Engineer: The target is nitrogen regulatory protein PII from Mariprofundus.

Target sequence: MKYKKVMAIIISEKLEEVEKALNAMHVSGLSVTQVRGYGEYHNFYRHDMTCRHARIEIFCQTSEANAIARCIMDAAHTGMSGDGIVGILPVEQFYHIRTRSEPCVDSAD

Starting binder: DYTVYKIEADDNVAFYVSQIMLFIWIDGDGNLFIAADEEVFDNYRFKLEKEDDYYYAYVYDKDGNLVFYLRYDEDEGEFELFE

Structure prediction before any mutation:
């Protein structure tokens, strides 16, 4: 609706580049979590044990979501298998903890 | 129950299982990947398979019981979750 959540899985080596790119877009509300990756590769390498990835989560307005997703894609790109994914998810309700306690509903009338 | 979101971008297709924050994706070369928090890997076991035009992601608990699996039909572009 009004808000979306941009979620991405990127290789950890690209995290600094992505963070810098997002900062240049004035994206300030991001969460970064280290995650474990695993894959089955056609071109067999010894990569199938563990891969270090990072999960990025950004709540944003719907109008910003595509630009943020593209920014992450471009900054995290290596061209190799296991680069990750970026997705845009709907957000049903969104509140600021400090300033808002109001539910999103209430068409008064 | 488990909620699965399907995500398509270019030649990639991805699935997000929101209850456990599990990402599953298939790249343009047909390679299967998962990513999740370390705690998820502590509590669940995964098996990724490709059979013909189907991609499978099996999720087991740490006792070896199947919790669910996802099947993606590449030709039809459809997926199903089996619990």
């Amino acid at each position: 609706m009004k808000y979306k959540k941009v979620m991405a899985i990127i290789i950890s080596e690209k995290l600094e580049e992505v963070e810098k790119a997002l900062n240049a877009m004035h994206v300030s509300g991001l969460s970064v979590t280290q995650v474990r990756g695993y894959g089955e590769y056609h071109n067999f390498y010894r990569h199938d044990m563990t891969c270090r990835h990072a999960r990025i989560e950004i709540f944003c307005q719907t109008s910003e979501a595509n630009a943020i997703a593209r920014c992450i894609m471009d900054a995290a790109h290596t061209g190799m298998s296991g680069d990750g994914i970026v997705g845009i998810l709907p957000v049903e309700q969104f509140y600021h903890i400090r300033t808002r306690s109001e539910p999103c509903v209430d068409s008064a009338d | 129950d488990y909620t699965v979101y399907k995500i398509e971008a270019d030649d990639n297709v991805a699935f997000y299982v929101s209850q456990i924050m599990l990402f599953i994706w298939i790249d343009g070369d047909g390679n299967l990947f998962i990513a999740a928090d370390e705690e998820v890997f502590d509590n669940y076991r995964f098996k990724l398979e490709k059979e013909d035009d189907y991609y499978y992601a099996y999720v087991y608990d740490k006792d070896g019981n199947l919790v669910f699996y996802l099947r993606y039909d590449e030709d039809e572009g459809e997926f199903e979750l089996f619990e």

Analyst: All structures and binding effects here are computed, not measured.

Engineer: The binder's loop residue A9 has no steady target contact. Is A9Y an upgrade?

Analyst: Yes, a predicted upgrade, and it becomes the working design. The tyrosine lies against the target's A69, R70, M73 and I88 and hydrogen-bonds to the N66 backbone. It probably covers surface that alanine is too small to reach.

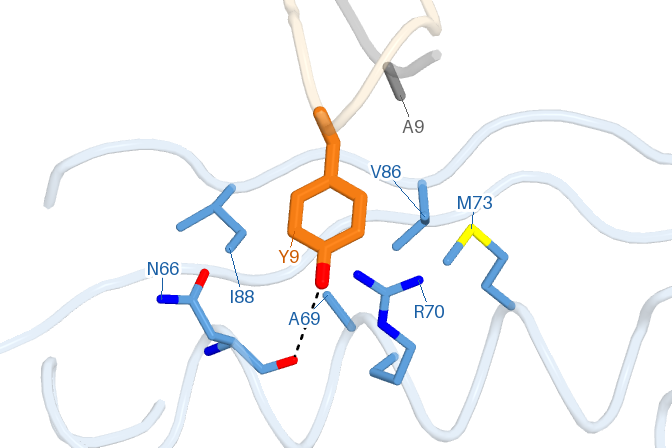
A9Y near the target's N66, A69, R70 and M73, with the old side chain gray, the new one orange and target residues blue. These views use one predicted model apiece and draw its polar contacts as dashes; the description keeps to bonds found in a majority of the models.

Engineer: The binder's F23, in strand 3, rests on the target's M7, I9 and R55. Does F23V improve binding?

Analyst: No, predicted binding is on a par, so F23 stays. Valine keeps I9 and trades M7 and R55 for I85, perhaps an even exchange.

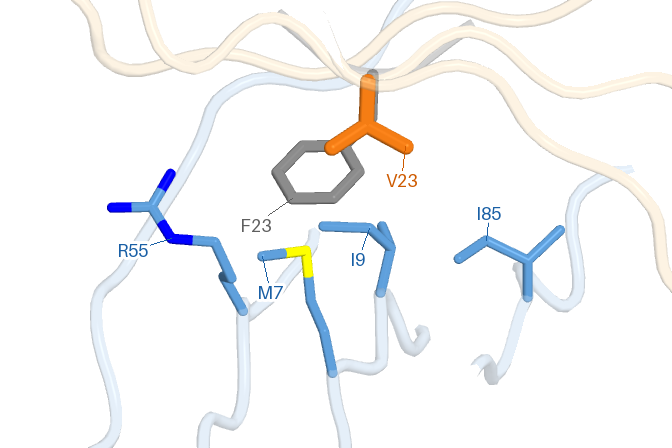
F23V with the target's M7, I9, R55 and I85.

Engineer: In strand 4, the binder's A36 pairs backbones with the target's R36. Does A36M make a better binder?

Analyst: No, it's about the same in the model, and we keep alanine. Methionine preserves the pairing and leans on R36, apparently adding little.

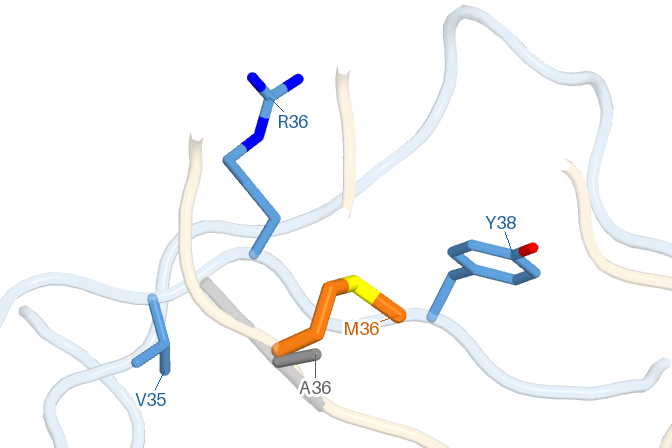
A36M beside the target's V35, R36 and Y38.

Engineer: The binder's L32 and A36 pair with the backbones of target E40 and R36, while F46 grazes Y38 and F44. Is L32K+A36I+F46L an upgrade?

Analyst: No, a predicted downgrade. Both pairings survive and new contacts appear, but the binder loses E38's salt bridge to R36, A35's contact with I9 and Y9's bond to N66. Those losses may matter, though no single replacement can be blamed.

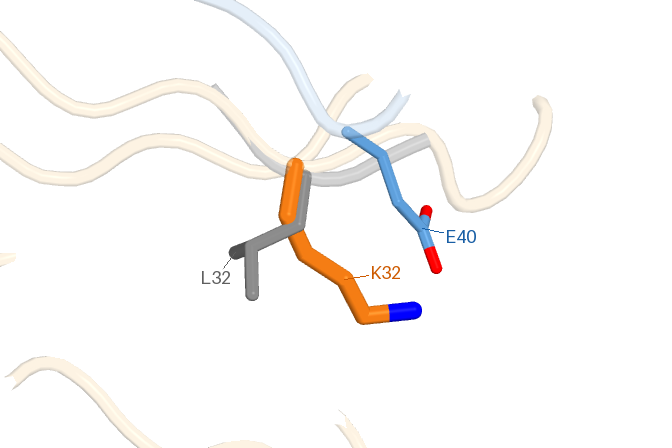
L32K beside the target's E40.

Engineer: The binder's helix residue F41 sits against the target's R36 and Y38. Does F41D improve binding?

Analyst: No, predicted binding declines, even though aspartate forms a salt bridge with R36 and a hydrogen bond with Y38. Broad aromatic cover probably serves these side chains better than a small charge.

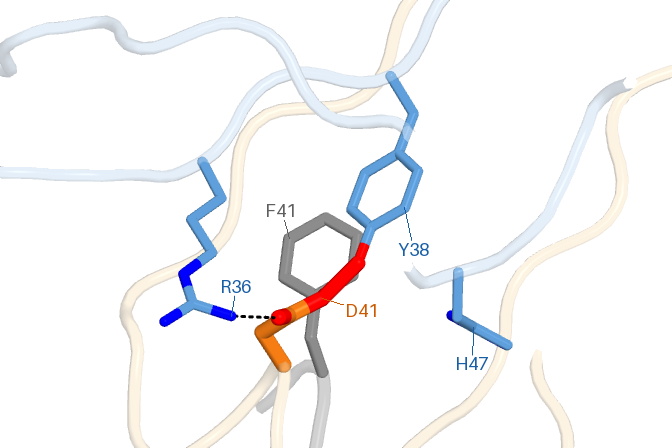
F41D with the target's R36, Y38 and H47.

Engineer: Back to the binder's F23, over target M7, I9 and R55. Does F23L make a better binder?

Analyst: No, a worse one by prediction. Leucine touches I9 and I85, just as valine does, so the contacts don't explain why only valine holds level.

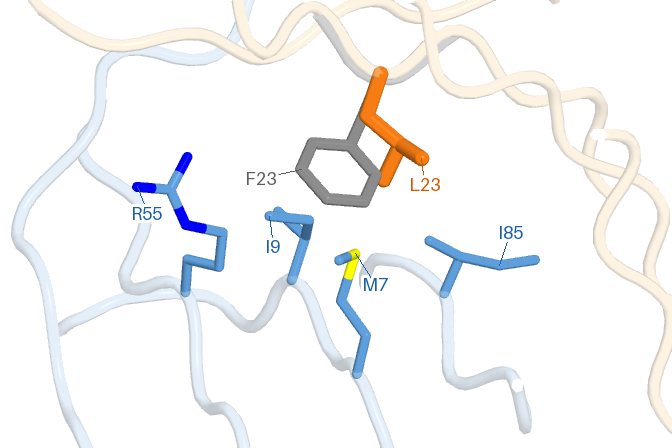
F23L with the target's M7, I9, R55 and I85.

Engineer: The binder's A36 pairs with target R36, and L48 in strand 5 touches Y38 and E40. Is A36W+L48Q an upgrade?

Analyst: No, a large predicted downgrade, with no reliable placement on the target. Tryptophan might crowd the paired strands, or glutamine might weaken the nonpolar cover on Y38.

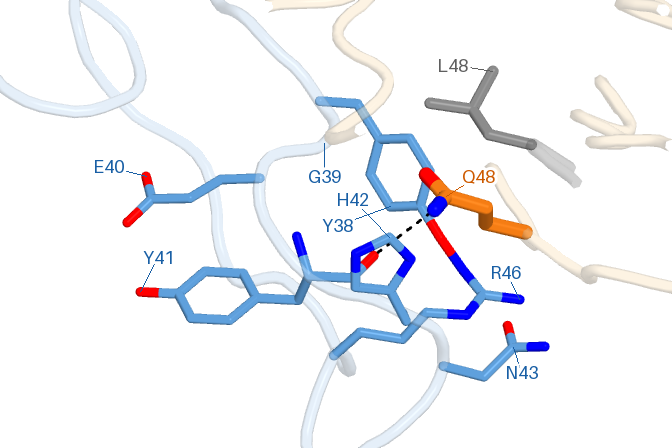
L48Q near the target's Y38, G39, E40 and Y41.

Engineer: The binder's Y16 touches target M7, and F33 lies over G39, S81 and G82. Does Y16F+F33Y improve binding?

Analyst: No, it declines in the model. Both rings keep their partners, and F16 adds L89, so the contacts offer no explanation. One hydroxyl is removed and another added, and their effects can't be separated.

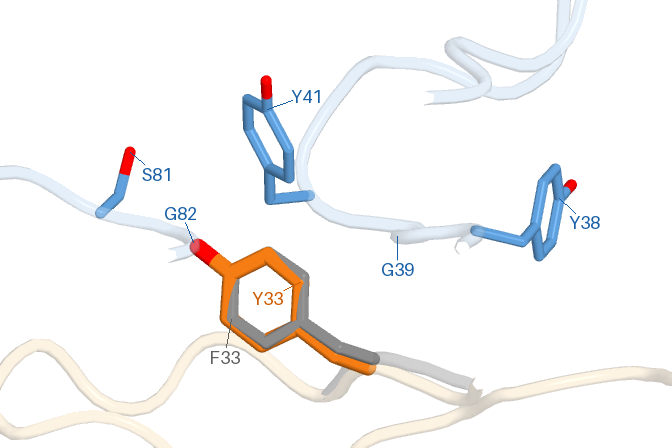
F33Y near the target's G39, S81 and G82.

Engineer: The binder's I34 meets the target's Y38 through both backbone pairing and side-chain packing. Does I34L make a better binder?

Analyst: Yes, the model says it does, and L34 joins the working design. The contacts are unchanged. Leucine branches farther from the backbone and may simply fit the ring better.

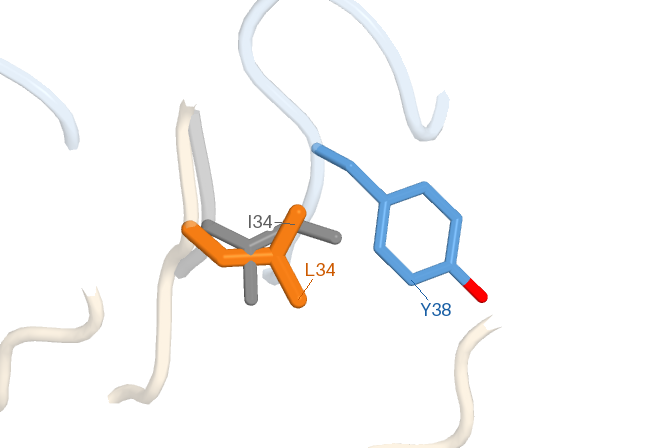
I34L against the target's Y38.

Engineer: The binder's helix residue E38 forms a salt bridge with target R36. Is E38D an upgrade?

Analyst: No, a predicted downgrade. Aspartate keeps that bridge, but the one between binder D10 and target R70 disappears. The shorter side chain may pull the binder into a less favorable position.

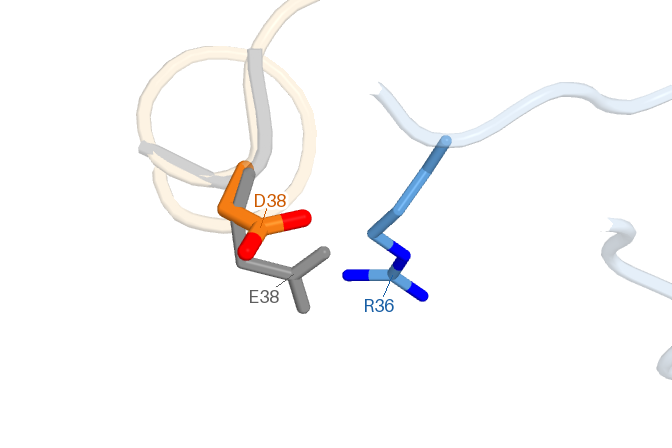
E38D beside the target's R36.

Engineer: The binder's L48 rests on the target's Y38. Does L48K improve binding?

Analyst: No, computed binding declines. Lysine leaves Y38 and only brushes E40 and Y41, while binder L32 loses its backbone pairing with E40. This spot seems to prefer a nonpolar side chain.

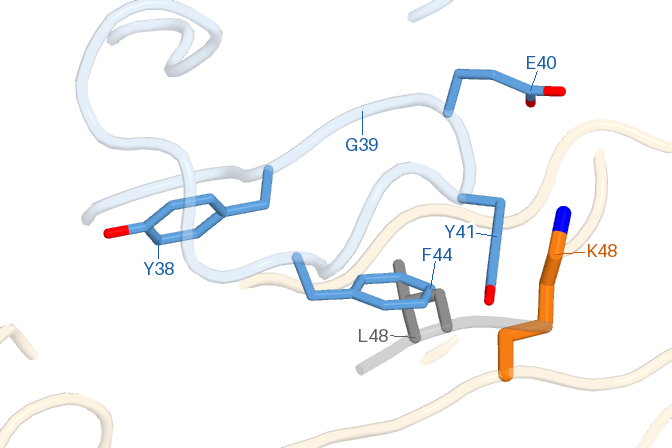
L48K near the target's Y38, E40 and Y41.

Engineer: The binder's A14 touches target I85. W25 covers I9, G84 and I85 and hydrogen-bonds to the G84 backbone, and E38 bridges to R36. Does A14R+W25L+E38A make a better binder?

Analyst: No, a far worse one by prediction, and its position is uncertain. The variant puts a charge by a nonpolar patch, shrinks a large ring and removes a salt bridge. Any of these could be responsible.

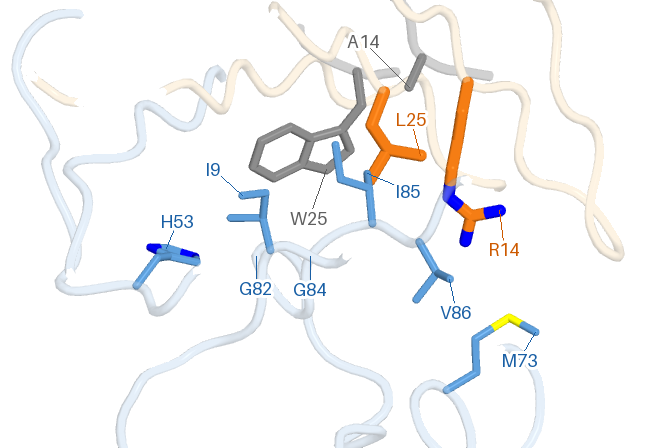
W25L and A14R near the target's I9, G84 and I85.

Engineer: Two binder loop residues: I7 touches target G87 and L89, and D37 forms a salt bridge with R55. Is I7L+D37V an upgrade?

Analyst: Yes, a predicted upgrade, and both enter the working design. L7 contacts M7 and L89, while V37 only skims the target. Binder E8 and N12 gain hydrogen bonds to the backbones of I88 and V86. These may outweigh losing the D37 and D10 salt bridges and Y9's contacts with N66 and I88, but neither replacement earns the credit alone.

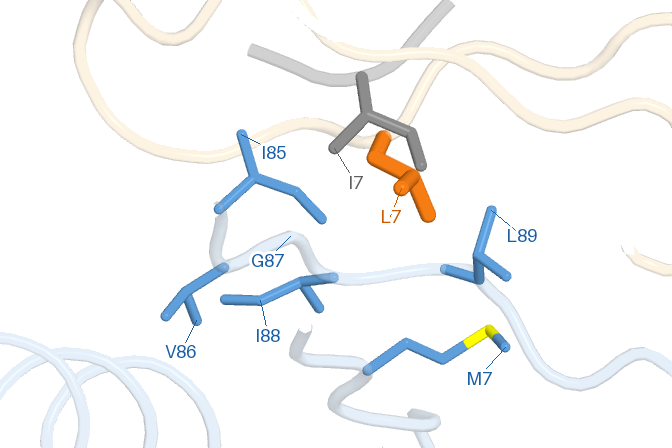
I7L near the target's M7, G87, I88 and L89.

Engineer: The binder's M21, in strand 3, lightly touches target M7, R55 and E57. Does M21D improve binding?

Analyst: No, predicted binding declines. Aspartate only grazes R55, forming no salt bridge. A few packing contacts appear elsewhere, so the cause is unclear.

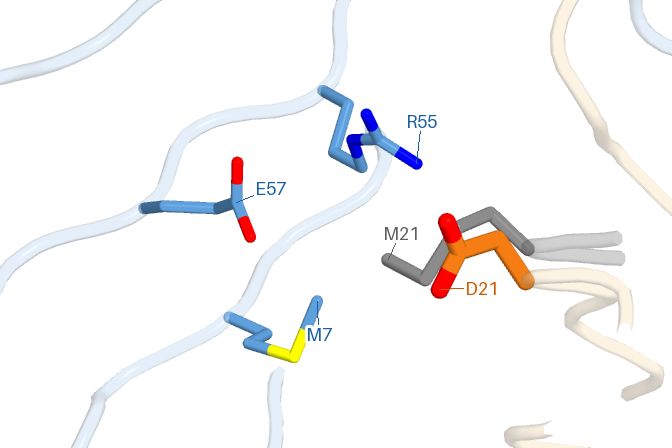
M21D near the target's M7, R55 and E57.

Engineer: The binder's N31, in strand 4, just brushes target E40 and S81. Does N31Y make a better binder?

Analyst: No, a worse one in the model. Tyrosine settles against E40, but binder Y16 loses contact with L89. The added bulk may shift the fit.

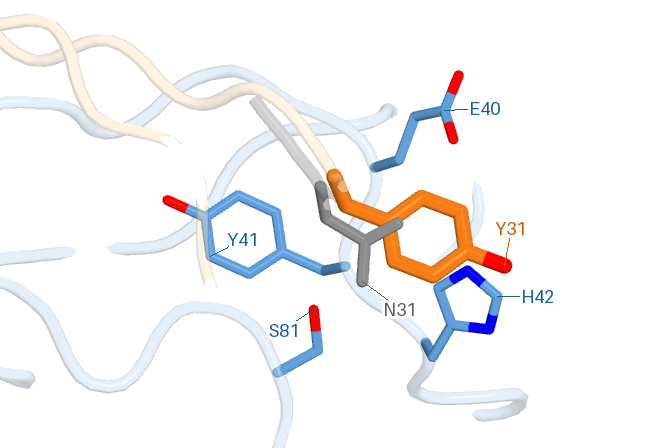
N31Y near the target's E40, Y41 and S81.

Engineer: The binder's K6, in strand 1, scarcely reaches target L89, and E38 bridges to R36. Is K6P+E38D an upgrade?

Analyst: No, a large predicted downgrade, with no dependable binding position. E38D already fares poorly alone, and proline may add to the damage by distorting the strand leading into the contact loop.

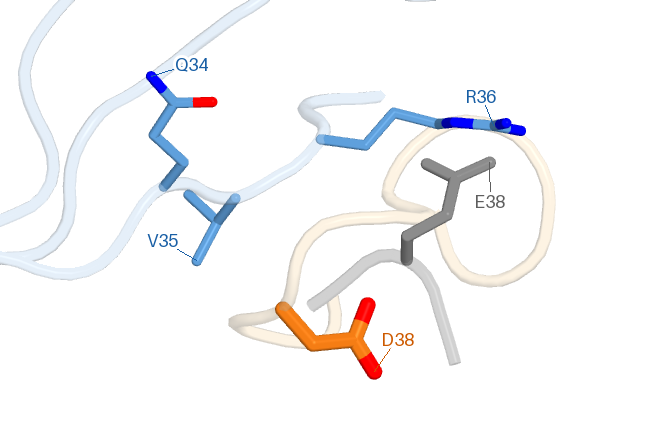
E38D, with the variant laid onto the earlier design's pose, near the target's Q34, V35 and R36.

Engineer: The binder's loop residues D1 and D53 have no steady target contact, and M21 grazes M7, R55 and E57. Does D1S+M21D+D53G improve binding?

Analyst: Yes, predicted binding improves, and the working design takes all three. S1 and G53 make no steady contact, and D21 barely reaches R55. Binder Y5, L7 and N12 gain packing on L89, G87 and I85. Since M21D alone is worse, the other two replacements seem to matter, perhaps through overall charge or loop shape, though the contacts don't show how.

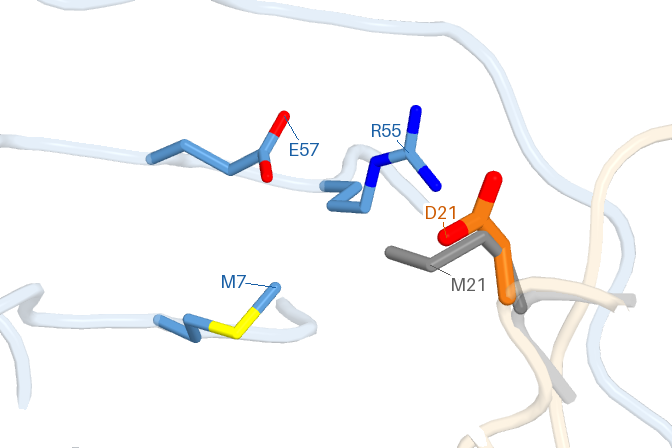
M21D with the target's M7, R55 and E57.

Engineer: The binder's Y9 covers target A69, R70, M73 and V86 and hydrogen-bonds to the R70 backbone, while N31 brushes E40 and S81. Does Y9D+N31P make a better binder?

Analyst: No, a far worse one by prediction. D9 has no steady contact, and the neighboring E8 and N12 lose their bonds to I88 and V86. P31 touches E40 and D21 gains a salt bridge with R55, without making up the loss. Removing the tyrosine is a likely cause, though proline in strand 4 could contribute.

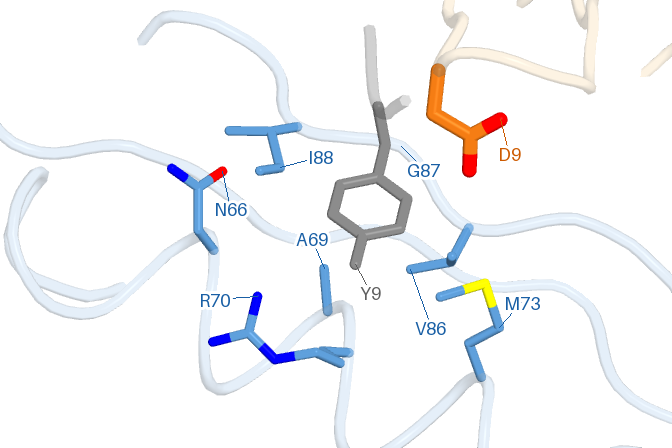
Y9D near the target's A69, R70, M73 and V86.

Engineer: Which design is best overall?

Analyst: The one carrying D1S+I7L+A9Y+M21D+I34L+D37V+D53G. Its predicted binding is far better than the starting binder's, and its interface is modelled with confidence.

Final sequence: SYTVYKLEYDDNVAFYVSQIDLFIWIDGDGNLFLAAVEEVFDNYRFKLEKEDGYYYAYVYDKDGNLVFYLRYDEDEGEFELFE

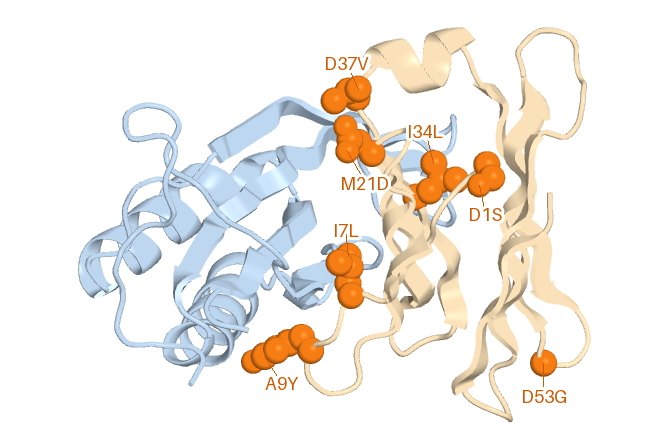
The final complex, with the target pale blue, the binder pale orange and side chains that differ from the start as orange spheres.

Engineer: What does this target want from a binder?

Analyst: The predictions favor backbone pairing supported by nonpolar packing. Binder positions 32, 34 and 36 pair with target E40, Y38 and R36. Leucine at 34, phenylalanine at 41 and leucine at 48 cover Y38, and glutamate at 38 suits R36 better than aspartate does. Alanine is enough at 36.

Binder A14, Y16, F23 and W25 meet the target's nonpolar M7, I9 and I85, with valine tolerated at 23, and F33 lies over G39, S81 and G82. Tyrosine at 9 covers the target's helix at A69, R70 and M73, while L7, E8 and N12 hold the strand from I85 to L89.

The predictions disfavor aspartate at 41, lysine at 48, leucine at 23 and tyrosine at 31. Prolines in strands, tryptophan at 36 and loss of the rings at 9 or 25 also look risky, though those appear only in combined variants. An extra salt bridge is no guarantee of better predicted binding, especially when it costs an aromatic ring.